# Shaping an antibody against a DUF2007 domain-containing protein

A phenylalanine sits in a short loop between a strand and a helix of our target, a DUF2007 domain-containing protein from Eubacteriales. The binder is an antibody Fv, and we follow it through a series of variants. All structures and outcomes here are predictions from models, and none has been checked in the laboratory.

Target sequence: MLFKTELTEVFTMAEMDKIIKTLSTKGIDAATKTIDLMSGGLFENRRSSGTFGMNAEASVVYKIYVKRADLEFAKSVLATI

Starting Fv: VH: QVQLVQSGAEVKKPGASVKVSCKAFGYTFFEYFIHWVRQAPGQGLEWVGWITGGYGDTNYAQKFQGRVTMTRDTSISTAYMELSRLRSDDTAVYYCARPKHYYWGLDIWGQGTMVTVSS VL: DIQMTQSPSSVSASVGDRVTIACRASESVIIRLNWYQQRPGKAPQLLIYAANRLQSGVPSRFSGSGSGTDFTLTINSLQPEDFATYYCQQGWGGTSTFGGGTKLEIK

Computed backbone of the complex, before any changes:
């Protein structure tokens, strides 16, 4: 995220995609980073009970970054959606 | 350390106005909203509205439209809530709070400001 | 204007019990639902955000579930410090609304 600051984090790809598209319609360039929040060793992944490879509530955060100059406007845009 | 510090308790008569301040420490004030939430004695939480730290955009709960004004001064990292034409049922603790992110989880709260409206 | 209905309004329970608190939104808020604990004389503290995410420092005996209109806060194995009032909060569409609260009392 060169020269960008964190705008927000979301927990579904659909929300991330909606935010990125909305920001783009307002001329705001955004970048994303996907973070796996699960702690632990090599064997934790792919082993959650009942939901093989699909444990979204345990693992994934989507972070959205914008230029600092855009941050205030981007937050105002996000308040409408 | 991130914190919100509010102005002291107020006693007002019906028909007056009150202005509560909320000073932010330990973070970049203009990057975050400030929400205002009140709680009458023995009652639940009631959302009053929010103000953006940067542009000063506001949105108020319908109940408070026309009586509440939120402002901020970015040079001193301070948000304000003014409530006019006070009534006895405006007696409450008024909190300011900062949302964590898009989901508006309010993770930092001020200590609260008691506003008492009595004859 | 989204209304949040919280039930029960109070519950009496013993240390070690499991308690479930419900919150219903008048229209879908997807996962934009947060839970707070408030002890007497204190400001509320965030427990759960985005329906099911634990706030930092909150014990794992607290959990949240649900999406859309129906949400649940569960406290497993109640501790003495858990006797407090709990609120849900929605953050959909540019406004916010709190539920009426659930007072959790020692039996």

Heavy- and light-chain residues carry the prefixes H: and L:, while target residues have none. Numbering runs sequentially along each chain and follows no antibody scheme. Each trial mutates the incumbent, the best design so far, and its mutations carry forward only if the variant takes that place.

## CDR-H1 and the light-chain loops

What happens when H:T28E/L:R53Y adds an acid to CDR-H1 and trades a CDR-L2 arginine for tyrosine? The pair is predicted to weaken binding, so the start remains the incumbent. Neither design can be placed reliably on the target, which leaves no contacts to explain the difference.

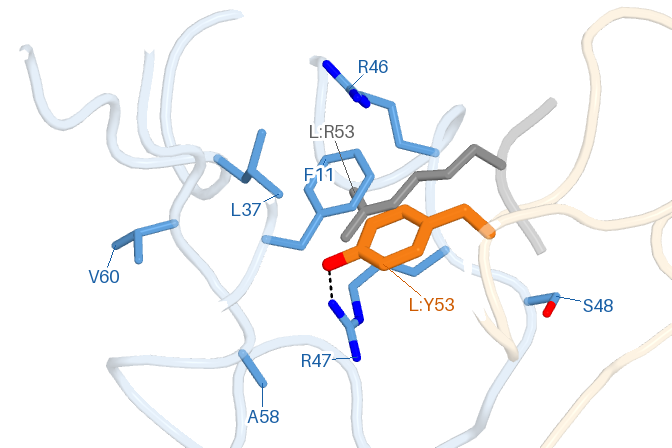
L:R53Y is shown with F11, R46, R47 and A58, with the old side chain gray, the new one orange and target residues blue. In every panel, a dashed line is a polar contact in that particular model; the text goes by what most predictions agree on, which may be fewer bonds.

How does H:F30T/L:W92Y, which shrinks two aromatic side chains, fare? The modelled interaction gets much stronger, and this variant becomes the incumbent. The Fv now has a well-defined pose, in which the hydroxyl-bearing H:T30 hydrogen-bonds to E72 on a target helix. L:Y92 in CDR-L3 makes no lasting contact, but it could act indirectly, so the credit belongs to the pair.

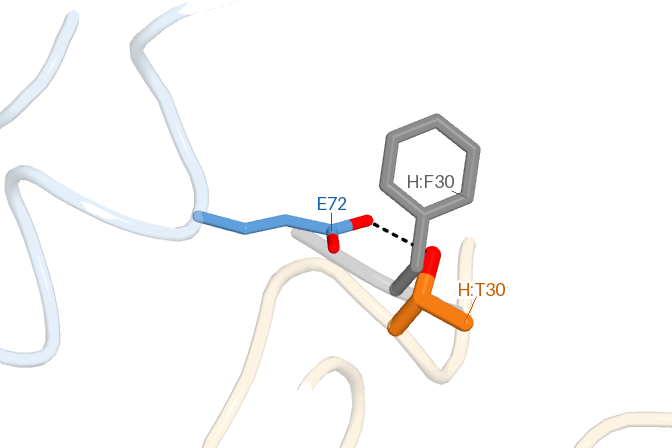
H:F30T is shown beside E72.

## CDR-H3 and the surface around F11

What if H:Y102N/L:Y49V removes tyrosines from CDR-H3 and the light-chain framework? This is predicted to be harmless but no help, and the incumbent stays. H:Y102 lies against T8, V10, E15, I19 and L78 and bonds to T8 through its backbone, whereas asparagine only grazes T8 and L78. L:V49 still meets F11. Elsewhere, L:R53 gains a bond to the V60 backbone while light-chain contacts with E15 and I81 disappear. The contacts do not explain why these losses cost so little.

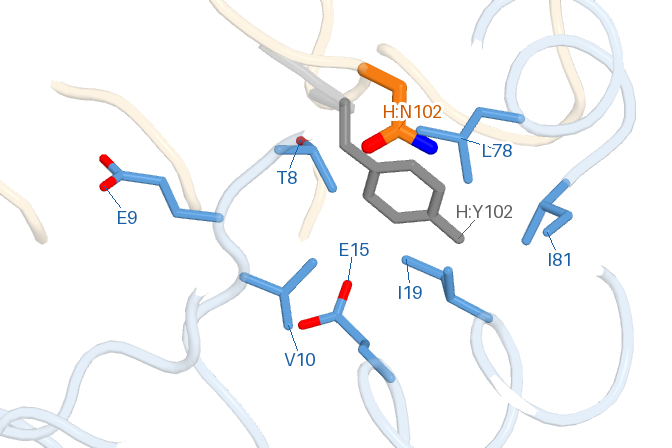
H:Y102N appears among T8, V10, E15, I19 and L78.

Does H:T30Y/L:R53V shift the balance? Predicted binding is about the same, and neither mutation is kept. H:Y30 loses threonine's bond to E72, but the backbones of H:G54 and H:Y55 take up that acid. L:V53 gives up arginine's bond to the A58 backbone, stays against F11 and reaches R46 and R47. L:Y49 also gains a bond to E9 as H:D57 loses one to S76, so the exchanges plausibly cancel.

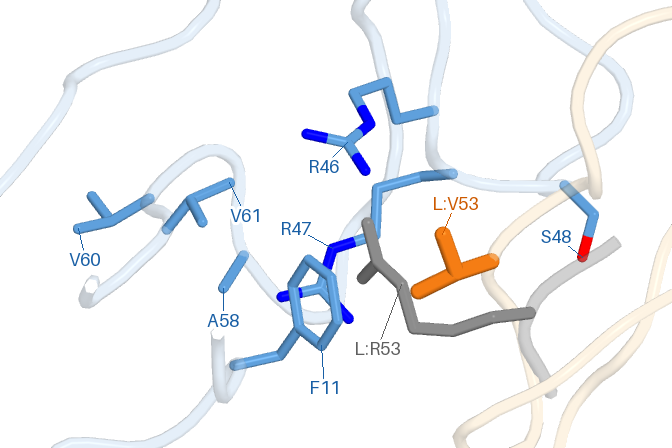
L:R53V is drawn with F11, R46, R47 and A58.

## The heavy chain along the last helix

What comes of H:Y32L/H:Y55W, which removes a ring from CDR-H1 and enlarges one in CDR-H2? The calculation disfavors it. Leucine loses tyrosine's faint contact with K75, and tryptophan covers the same E72 and F73 as its predecessor. H:Y102 also lets go of T8, so the cost may arise partly away from the mutated positions.

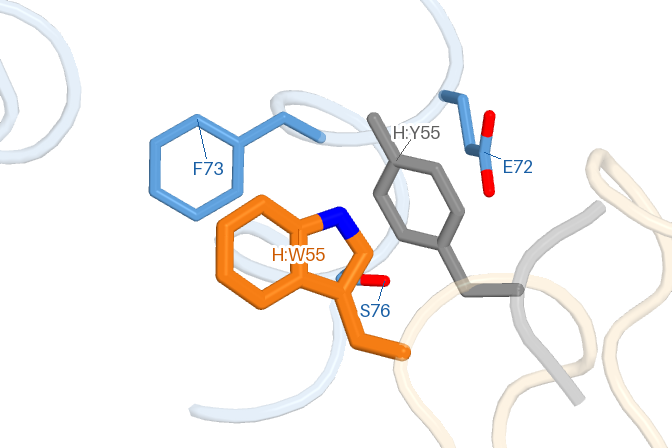
H:Y55W is shown with E72, F73 and S76.

How does the incumbent respond to H:E31D/H:Y103G? The modelled interaction gets weaker. Aspartate keeps the backbone bond to K75 and exchanges contact with L71 for a salt bridge to R68. In CDR-H3, glycine cannot replace a tyrosine that rests on V10, F11 and E15 and hydrogen-bonds to E15 and the F11 backbone. That loss seems the likelier cause, although the bonds from H:T30 to E72 and from H:Y102 to T8 also vanish.

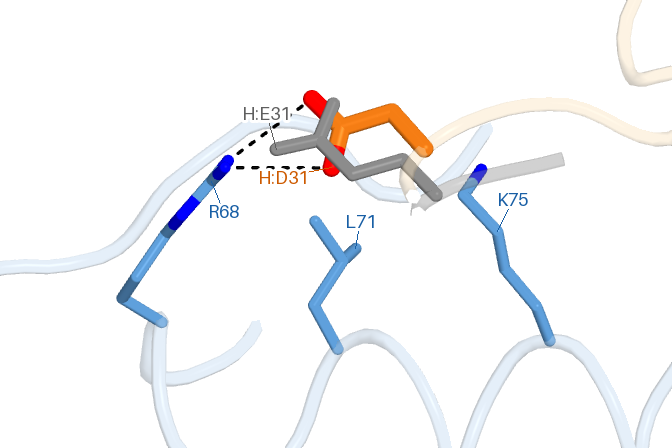
H:E31D appears with R68, L71 and K75.

What about a smaller side chain in CDR-H1 and a greasier one in CDR-H2, H:Y32S/H:T52L? This trial is predicted to strengthen binding and supplies the new incumbent. Serine brushes K75 just as tyrosine does. Where threonine only skims S76, leucine settles against both K75 and S76. Lysine's long hydrocarbon stem suits a nonpolar neighbor, which may explain the gain, though neither mutation is tested alone.

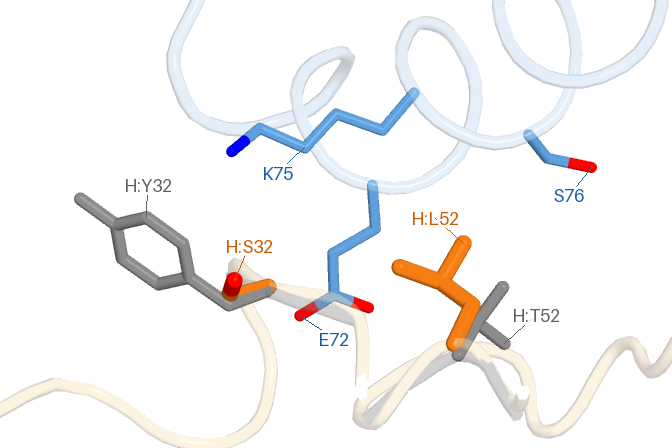
H:T52L and H:Y32S are drawn with E72, K75 and S76.

Where does H:E31A/L:G94Y lead? It is predicted to be harmful. In this incumbent, H:E31 forms a salt bridge with R68, leans on L71 and bonds to K75 through its backbone. Alanine retains only the L71 contact. The new CDR-L3 tyrosine merely grazes A79 and T80, adding little to glycine's light touch on A79. New polar contacts elsewhere, with E15, V60 and I81, apparently fail to compensate.

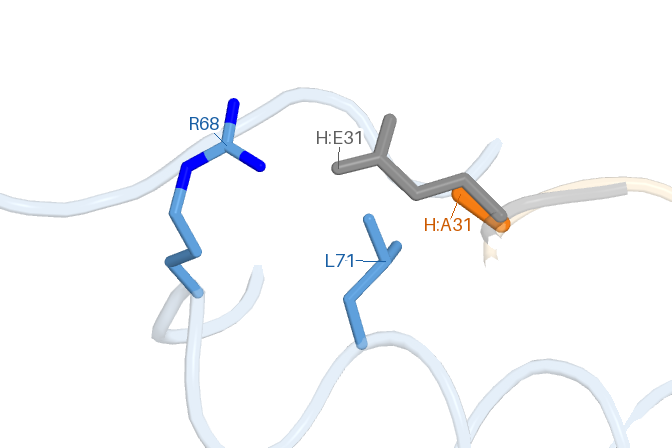
H:E31A is shown beside R68 and L71.

## Aromatic positions across the interface

What follows when H:F33R/L:R53M adds an arginine to CDR-H1 and takes one from CDR-L2? Predicted binding becomes far weaker, and the pose turns uncertain. In the incumbent, H:F33 covers K75 and A79, while L:R53 lies on F11 and bonds to the A58 backbone. An earlier variant tolerates valine at L:53, so suspicion falls on placing a positive charge beside K75, but this is only an inference.

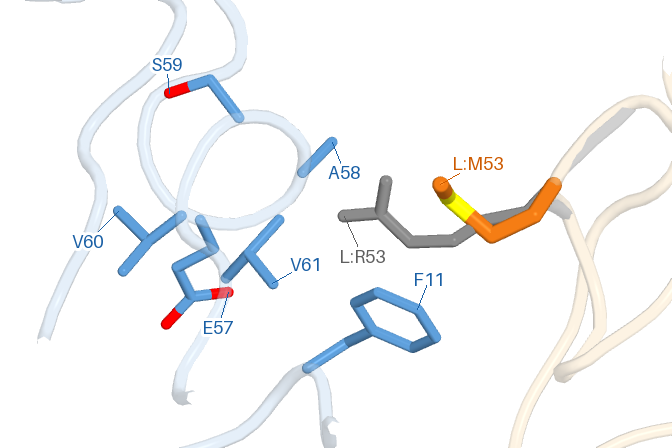
L:R53M is laid onto the incumbent's pose, with F11, A58 and V60 nearby.

How do the larger ring and the lost charge of H:Y102W/L:R32F play out? The calculation strongly disfavors them and finds no dependable binding position. The mutations replace a tyrosine nestled among T8, V10, I19 and L78 and a CDR-L1 arginine bonded to the I81 backbone. A phenylalanine side chain cannot donate such a bond, and tryptophan may crowd its site. Either could contribute.

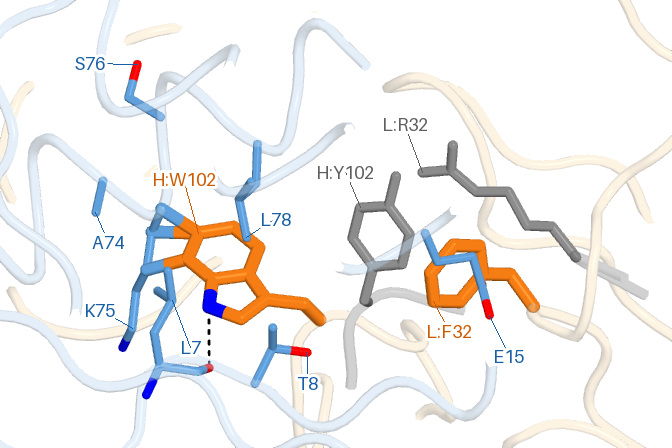
H:Y102W and L:R32F appear with T8, E15, K75 and L78.

What does replacing two heavy-chain tyrosines through H:Y55H/H:Y103L do? The modelled interaction gets much weaker. Histidine keeps E72 but no longer reaches F73. Leucine keeps F11 but loses V10, E15 and the tyrosine's hydrogen bonds. Contacts made by H:T30, H:Y102 and L:I31 also drop away, despite a new salt bridge from L:R32 to E15. Together with the glycine variant, this suggests that H:103 benefits from a ring with a polar tip.

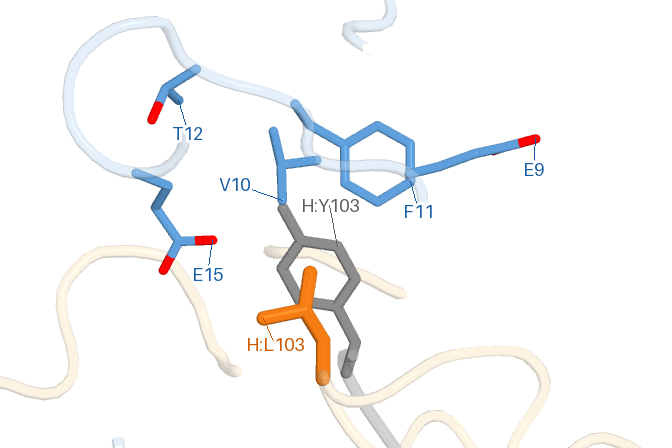
H:Y103L is drawn with V10, F11 and E15.

And if the CDR-H3 tryptophan has a different partner, as in H:Y102W/L:I31N? This pair is predicted to weaken binding, though less severely than the pairing with L:R32F. Tryptophan adds E15, I81 and a bond to the L78 backbone, but abandons T8. In CDR-L1, asparagine replaces isoleucine's packing against E15 with a hydrogen bond. Polar groups must shed water to pair up, so the new bonds may not repay what is lost.

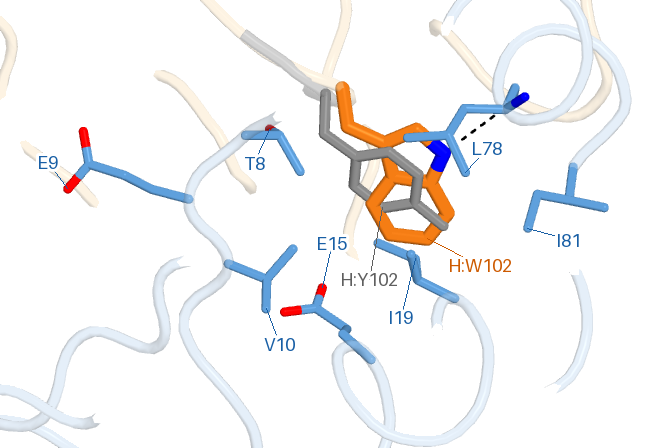
H:Y102W is shown among T8, V10, E15, I19, L78 and I81.

## The heavy-chain loops and CDR-L3

What is the effect of H:L52F/H:H101D? It is predicted to be helpful, and the variant takes over as incumbent. Phenylalanine keeps leucine's contacts with K75 and S76 and extends to E72, while H:Y55 now reaches S76. In CDR-H3, aspartate skims T8 just as histidine does. Broader coverage of the helix is a reasonable explanation, although the added negative charge could also matter.

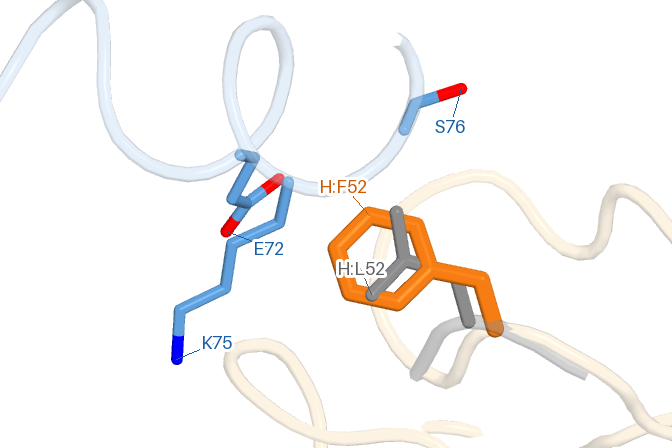
H:L52F appears beside E72, K75 and S76.

What changes when H:Y102F/L:G93E removes a hydroxyl and adds an acid to CDR-L3? Predicted binding hardly moves, so the incumbent stands. Phenylalanine keeps T8, V10 and I19, adds E15, L78 and I81, and bonds to T8 through its backbone. Where glycine only brushes T80 and I81, glutamate rests on I81 and forms a salt bridge with K18. The richer contacts give no clear reason for the level result.

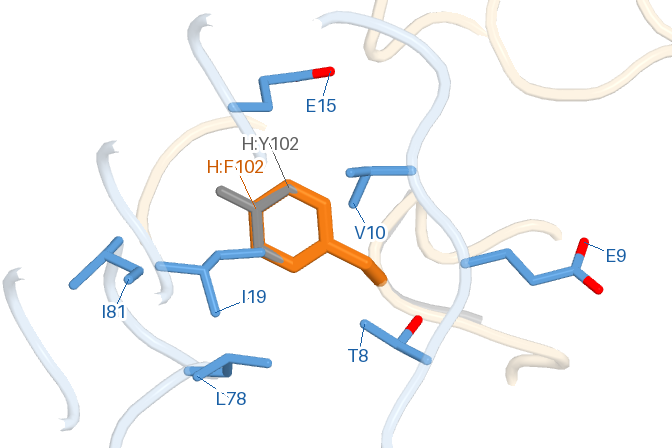
H:Y102F is drawn with T8, V10, I19, L78 and I81.

Does moving an acid from CDR-H1 to CDR-L3 with H:E31M/L:Y92E matter? The calculation is essentially indifferent, and the incumbent is retained. Methionine loses the R68 salt bridge and the backbone bond to K75, but lies along L71, E72 and K75. Packing may thus stand in for charge pairing in a way that alanine is too short to manage. L:E92 grazes I81 and remains as peripheral as the tyrosine.

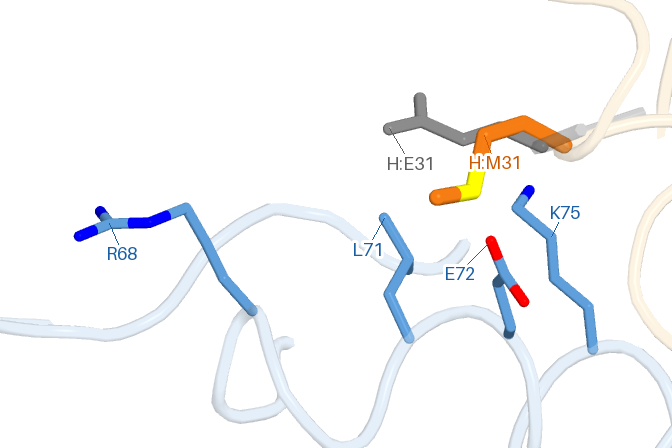
H:E31M is shown with R68, L71, E72 and K75.

## The whole interface

The best design carries H:F30T/H:Y32S/H:T52F/H:H101D/L:W92Y, with H:52 reaching phenylalanine by way of leucine. It is predicted to bind far more strongly than the start, through a confidently modelled interface.

Final Fv: VH: QVQLVQSGAEVKKPGASVKVSCKAFGYTFTESFIHWVRQAPGQGLEWVGWIFGGYGDTNYAQKFQGRVTMTRDTSISTAYMELSRLRSDDTAVYYCARPKDYYWGLDIWGQGTMVTVSS VL: DIQMTQSPSSVSASVGDRVTIACRASESVIIRLNWYQQRPGKAPQLLIYAANRLQSGVPSRFSGSGSGTDFTLTINSLQPEDFATYYCQQGYGGTSTFGGGTKLEIK

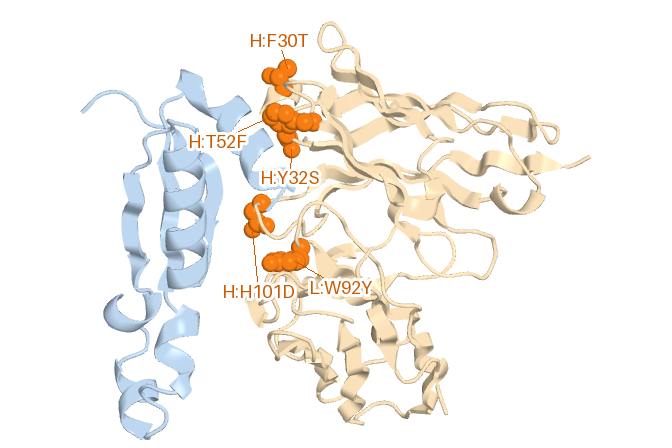
The final complex shows the target in pale blue and the binder in pale orange, with side chains that differ from the start as orange spheres.

What does this target want from a binder? Because the mutations come in pairs, preferences at single positions remain inferences. Along the last helix, the predictions favor broad aromatic cover: H:F33, H:W50 and H:W104 around A79, and H:F52 and H:Y55 over E72 and S76, with H:D57 bonding to S76. Beside L71, H:31 appears to suit a long side chain, either glutamate or methionine.

Around F11, they favor tyrosine at H:103, which combines packing with hydrogen bonds to E15 and the F11 backbone. L:Y49, L:A50 and L:R53 surround F11, while L:I31 meets E15 and L:R32 bonds to the I81 backbone. H:102 accepts tyrosine, phenylalanine or even asparagine in the combinations tried.

The predictions argue against variants with arginine at H:33, tryptophan at H:102, phenylalanine at L:32, alanine at H:31, or the tested replacements for H:Y55 and H:Y103. Overall, they favor keeping aromatic side chains on both the helix and the F11 loop, and give no assurance that an extra salt bridge or hydrogen bond will help.